Redesigning a nanobody against the Prp protease

The target is the ribosomal-processing cysteine protease Prp from Lapidilactobacillus.

Target sequence: MIQVVLHHEGDLTTPIDGYRIYGHANYAEKGQDIVCAAVSVLSVTITDELEAPIIESHSDNTLGVTQFKDCPENRVLINALEHGLRSIQRDYGGFIAVNDATGGW

Starting nanobody, numbered sequentially: QVQLQESGGGLVQAGGSLRLSCAASGSTIRNYLMGWYRQAPGKQRELVAVIFGRGTNYADSVKGRFTISRDNAKNTVYLQMDSLRPEDTAVYYCNAMDLFGGEGEYWGQGTQVTVSS

Backbone model:
Amino acid sequence: MIQVVLHHEGDLTTPIDGYRIYGHANYAEKGQDIVCAAVSVLSVTITDELEAPIIESHSDNTLGVTQFKDCPENRVLINALEHGLRSIQRDYGGFIAVNDATGGW
Amino acid sequence: QVQLQESGGGLVQAGGSLRLSCAASGSTIRNYLMGWYRQAPGKQRELVAVIFGRGTNYADSVKGRFTISRDNAKNTVYLQMDSLRPEDTAVYYCNAMDLFGGEGEYWGQGTQVTVSS
């Protein structure tokens, strides 16, 4: 199962200021897993466009992205990432879990 | 499957510069978290720098001196090393991590960097 953590700078009503994505969907065989492919394309595309992000350590096959600039352009990108990931979860709920975090990760 | 080949290592005097290259084949590096690691004799391999998208991060010991970059058209990751110090002497390894596809990690063979005083 893919695990997604959307981190908020304050409570859940505040903007997302970081995200972590890790694990595998195990929906289908390697190279045929449409859930992994969807998460990968979305994550790559959004992270590629963010203004000044920091990539966290990846020693456990985790993508962590933090400290991106709080600006309208990045808010749109982060909203698109969240909406896309939750849409995948709605359709493939046994293969991806999207969770929110405040404070510690 | 990804194959990684490092180049650009060598002997350089302290204060000098080197640029390492990591040429990848078999898959596009865009979908991988790419990184440089180093291992000095008798020490554990340590992270030097990572790049994903336009996001980067560095070990504290190299911040301000080293710059990771990539060229997706050439399928190549670079490490520009400036203001080199004897303690930067190590074998430098390129790494590609498949975050979502279940392939794990791919490593290059390494390139030696030796910084003389």

Every structure and outcome here is computed, not measured.

Problem 1. Quick sanity check on the nanobody swap G101E: gain, loss, or wash?

Solution. A predicted wash, so the starting design remains the parent. In CDR3, G101 only grazes the target's H24 and K30. Glutamate also brushes target G31 and C36, but forms no salt bridge with the lysine.

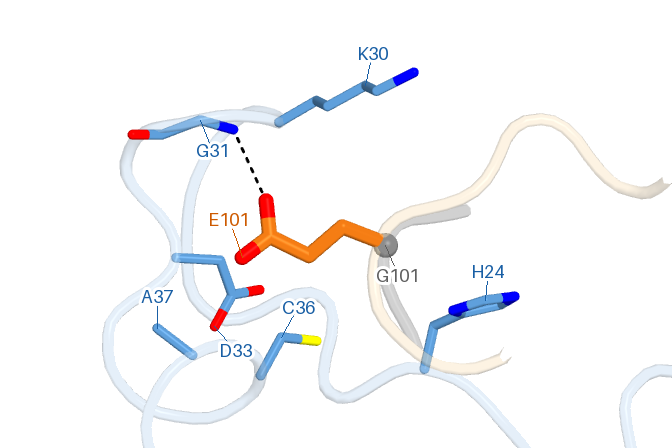
G101E near target H24, K30, G31 and C36, with the old side chain gray, the new one orange and target residues blue. Each close-up shows one of several predicted models, with close polar atoms joined by dashes; the text goes by what most predictions agree on, which may be fewer bonds.

Problem 2. Would T56D with F100H tighten or loosen the grip on the target?

Solution. Neither, the prediction suggests, and the parent stays. In CDR2, D56 keeps threonine's backbone hydrogen bond to target I55 and adds one to P53. In CDR3, histidine retains phenylalanine's contacts with target I21, V39 and S40 and hydrogen-bonds to S43, but loses a backbone bond to H24. Nanobody R54 also leaves target D48. Gains and losses may cancel.

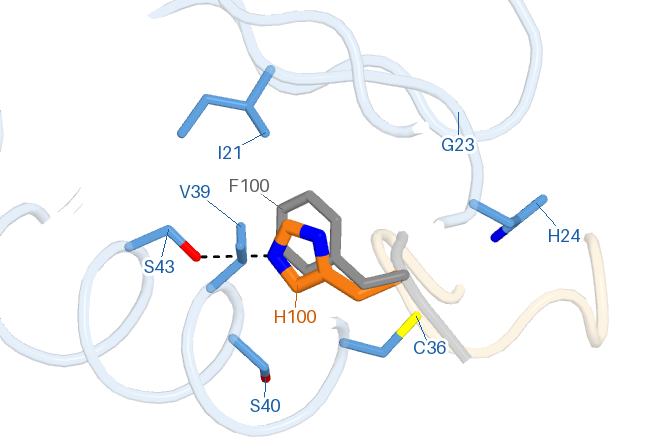
F100H beside target I21, V39, S40 and S43.

Problem 3. Would you expect F52V with G55W to destabilise the complex?

Solution. Yes, it is predicted to be greatly destabilised, and both swaps are dropped. The parent's F52, in CDR2, rests against target V44, T47, I55 and L63, while its G55 skims P53 and I55. The variant cannot be placed reliably. Valine may underfill the largely hydrophobic patch, tryptophan may crowd the loop, or both.

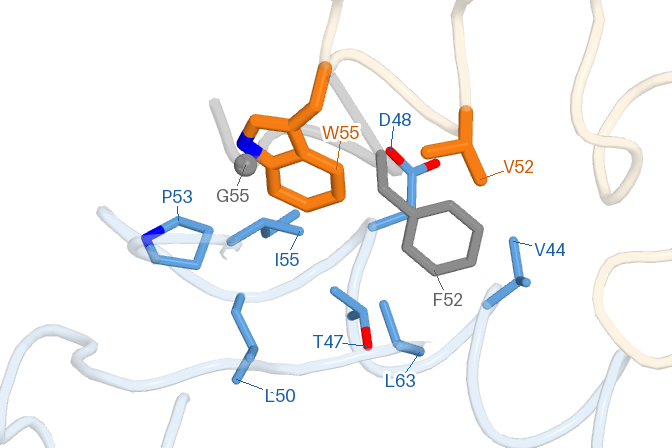
F52V and G55W with target V44, T47, P53, I55 and L63.

Problem 4. Are N57Q and G102N together a gain, a loss, or a wash?

Solution. A predicted loss, so the parent stands. Its N57, in CDR2, touches target I54 and hydrogen-bonds to the I55 backbone, while its G102, in CDR3, makes a backbone bond to target H24. Either bond could be disturbed, but the variant's position is too uncertain to tell.

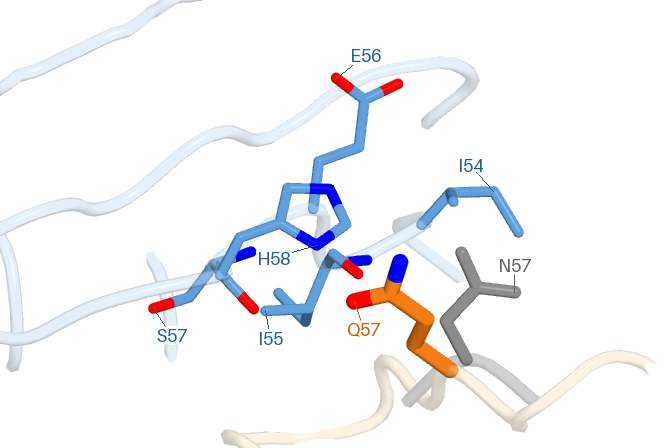
N57Q near target I54 and I55.

Problem 5. Would L99M with F100M tighten or loosen the grip?

Solution. Probably neither, as modelled, and the parent is kept. In CDR3, M99 preserves leucine's contacts with target N61 and L63 and adds T62. M100 still meets target I21, V39 and S40 and keeps the H24 backbone bond, though it loses S43. Flexible, hydrophobic methionine seems an adequate stand-in.

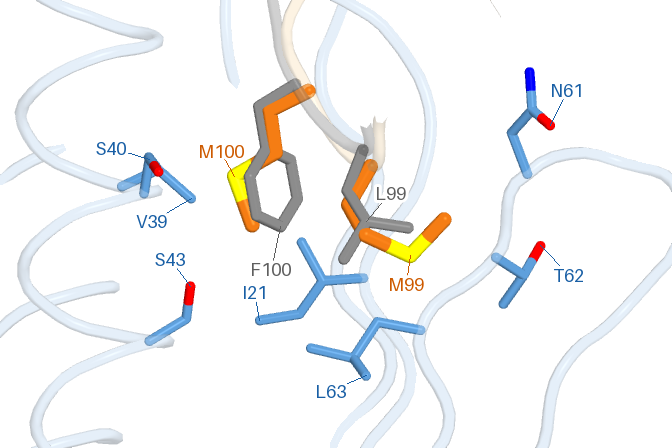
L99M and F100M against target I21, V39, S40, N61 and L63.

Problem 6. Would you expect R54S to destabilise the complex?

Solution. No, it is predicted to be stabilised, and this variant becomes the parent. Arginine, in CDR2, merely leans on target D48. Serine keeps that contact, hydrogen-bonds to the target backbone at T47, D48 and L50, and bonds to D48 through its own backbone too. Nanobody F52 now reaches target S43, and nanobody T56 gains a backbone bond to target P53. A small hydroxyl seems to cap the end of the target's helix and let the loop settle closer.

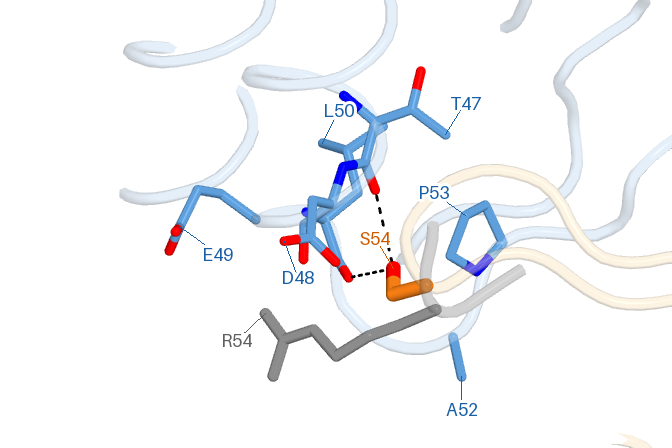
R54S beside target T47, D48 and L50.

Problem 7. Quick check on G53R with M97L: gain, loss, or wash?

Solution. A large predicted loss, and neither is kept. The parent's G53, in CDR2, lightly touches target V44, T47 and D48, and its M97, in CDR3, contacts target N61. No dependable binding mode emerges. Arginine may not fit beside the helix, but this round cannot separate the swaps.

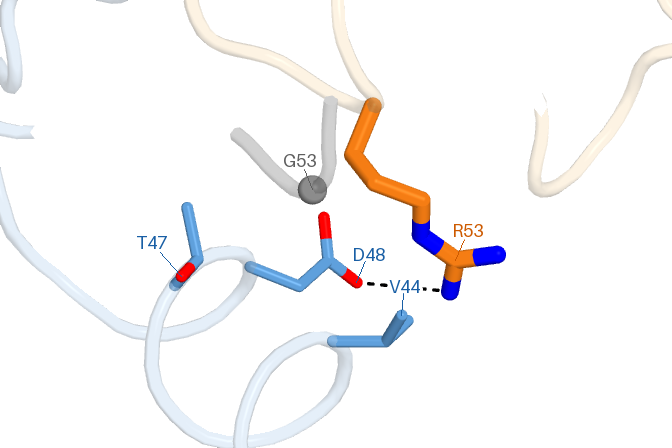
G53R near target V44, T47 and D48.

Problem 8. Would N31G with S54H tighten or loosen the grip?

Solution. The prediction is that they loosen it, so the parent stays. In CDR1, N31 only brushes target S40 and V44, and glycine brushes V44 alone. H54 still bonds to the target's D48 backbone but loses serine's bonds to T47 and L50. The nanobody's F52 contact with target S43 and its T56 bond to target P53 also disappear, making histidine the likelier cause.

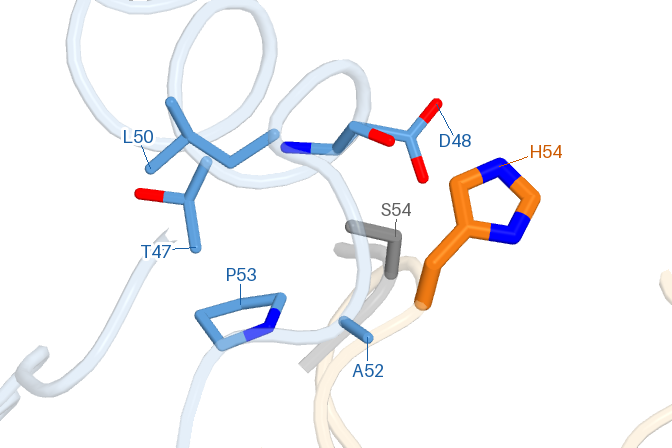
S54H beside target T47, D48 and L50.

Problem 9. Would you expect G53R alone to destabilise the complex?

Solution. Yes, severely in the prediction, and it is discarded. Again the nanobody has no credible placement, so this swap suffices without M97L. Glycine's light contact with target V44, T47 and D48 may conceal a space too tight for arginine, even with an acid nearby.

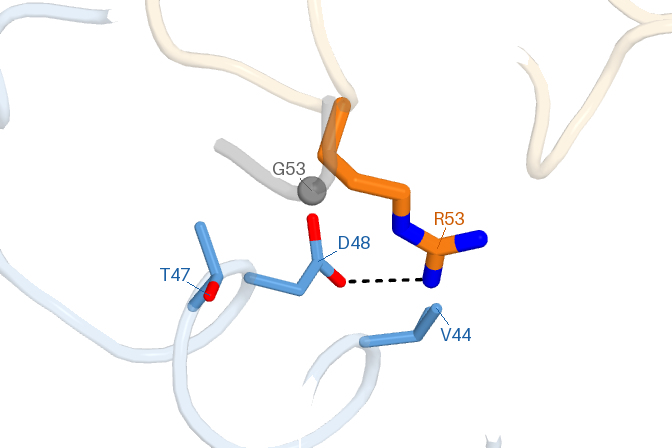
G53R with target V44, T47 and D48.

Problem 10. Is F100L a gain, a loss, or a wash?

Solution. A predicted loss, so F100 stays. Leucine keeps target I21, V39 and S40, trades S43 for C36 and makes a backbone bond to H24. The contacts do not explain the result, since methionine also lost S43 in round 5 without an evident cost. Leucine's branched shape may fit less well.

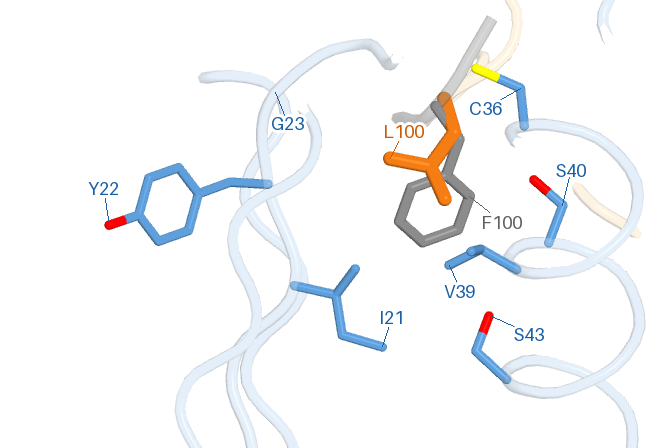
F100L among target I21, C36, V39, S40 and S43.

Problem 11. Would S54H alone tighten or loosen the grip?

Solution. It is predicted to loosen it, and S54 stays. Of serine's hydrogen bonds to target T47, D48 and L50, histidine retains only the one to the D48 backbone, and nanobody F52 again loses target S43. Like arginine, it appears too bulky to nestle against the helix end. Round 8's loss therefore does not require N31G.

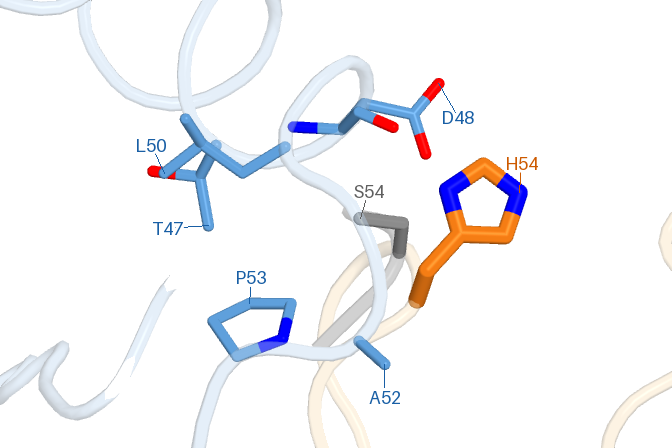
S54H near target T47, D48 and L50.

Problem 12. Would you expect G55P to destabilise the complex?

Solution. Yes, the modelled complex is far less stable, so the parent is unchanged. Where glycine skims target P53 and I55, proline presses on both, plus T47 and D48. Yet nanobody F52 loses target I55, and nanobody S54, despite a new bond to target D48, loses its bonds to the T47 and D48 backbone. The rigid ring probably distorts CDR2, so its extra contacts come at its neighbours' expense.

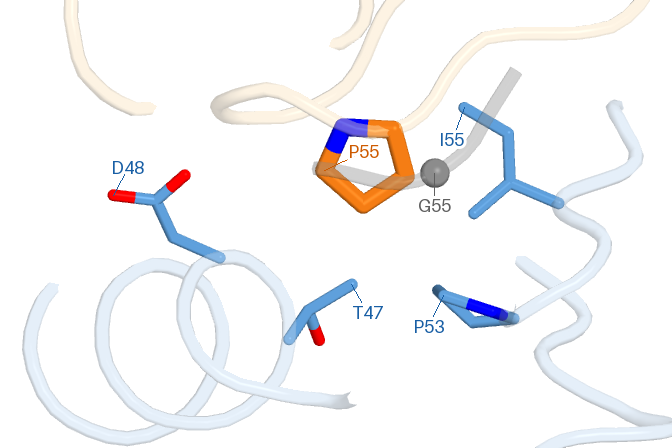
G55P against target T47, D48, P53 and I55.

Problem 13. Quick check on N57V: gain, loss, or wash?

Solution. A large predicted loss, and N57 stays. Asparagine lies against target I54 and hydrogen-bonds to the I55 backbone, which valine's side chain cannot do. The variant's placement is unreliable. With glutamine also faring badly in round 4, albeit alongside another swap, both polarity and length may matter.

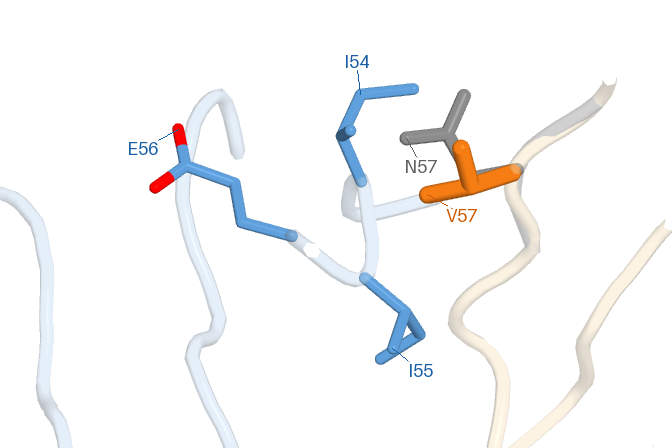
N57V, laid onto the parent's pose, beside target I54 and I55.

Problem 14. Would G55V with F100L tighten or loosen the grip?

Solution. They are predicted to loosen it greatly, and both are dropped. No trustworthy structure shows what replaces glycine's fit by target P53 and I55, or phenylalanine's against I21, V39, S40 and S43. F100L alone cost less, suggesting that valine adds harm. Like tryptophan and proline, it may deny the loop glycine's compactness and flexibility.

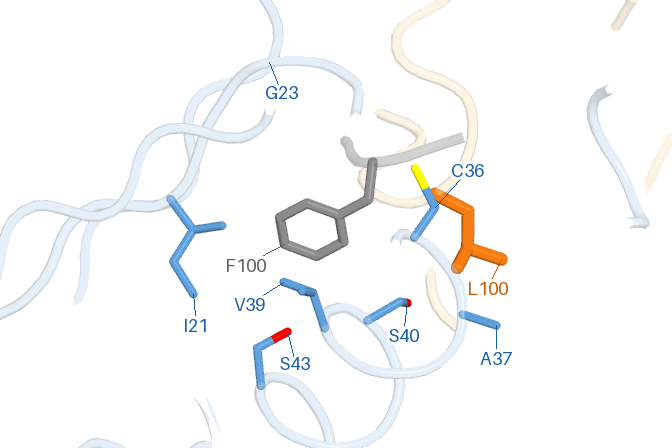
F100L near target I21, V39, S40 and S43.

Problem 15. Would you expect F52Y to destabilise the complex?

Solution. No, the prediction is a more stable complex, which becomes the parent. Tyrosine keeps phenylalanine's contacts with target S43, V44, T47, I55 and L63, and adds hydrogen bonds to S43 and the V44 backbone. Nanobody L99 loses target N61, but the hydroxyl apparently more than compensates by finding polar partners beside the hydrophobic patch.

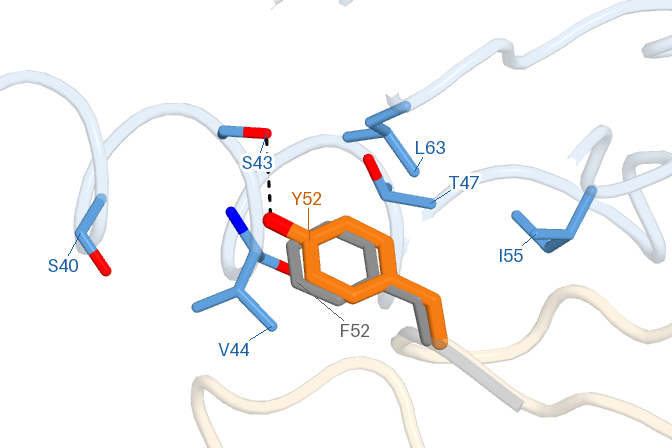
F52Y against target S43, V44, T47, I55 and L63.

Problem 16. Are D98E and G101Y together a gain, a loss, or a wash?

Solution. A predicted gain, and both are kept. In CDR3, D98 only grazes target H24, whereas the longer glutamate forms a salt bridge with K30. Y101 replaces glycine's glancing contacts, lying against target K30 and C36 and hydrogen-bonding to the A37 backbone. Nanobody M97 gains target S59 and L99 regains target N61, while nanobody G102 and E103 lose target H24 and K30 respectively. Neither swap is tested alone, so the credit cannot be divided.

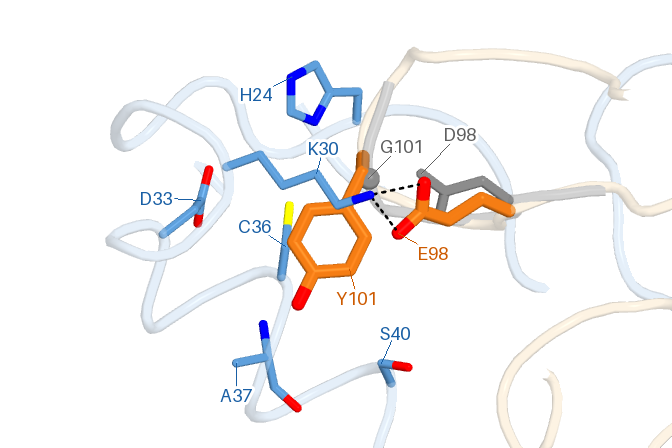
D98E and G101Y near target H24, K30, C36 and A37.

The best design carries R54S, F52Y, D98E and G101Y. It is predicted to bind far better than the start, with a confidently modelled interface.

Final sequence: QVQLQESGGGLVQAGGSLRLSCAASGSTIRNYLMGWYRQAPGKQRELVAVIYGSGTNYADSVKGRFTISRDNAKNTVYLQMDSLRPEDTAVYYCNAMELFYGEGEYWGQGTQVTVSS

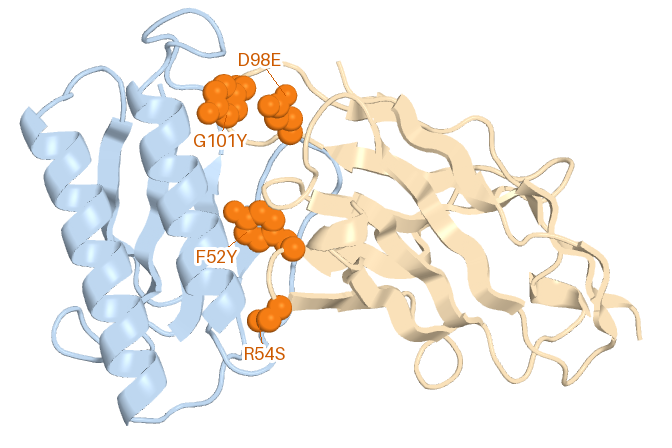
The final complex, with the target pale blue, the nanobody pale orange and side chains that differ from the start as orange spheres.

The predictions favor a closely fitted CDR2. Nanobody position 52 wants an aromatic ring over target V44, T47, I55 and L63, preferably with a hydroxyl for S43. Position 54 wants a small hydrogen-bonding side chain at the helix end, and asparagine at 57 joins the backbone of 56 in holding target I55.

In CDR3, they favor hydrophobic side chains at 97 and 99 near target N61, and phenylalanine at 100 against target I21, V39 and S40, though histidine and methionine are tolerated in paired swaps. Glutamate at 98 with tyrosine at 101 engages target K30, C36 and A37.

They argue against replacing the nanobody's glycines at 53 and 55, and against bulk at 54, valine at 57 and leucine at 100. A glycine with few contacts may be just what lets its neighbours reach the target.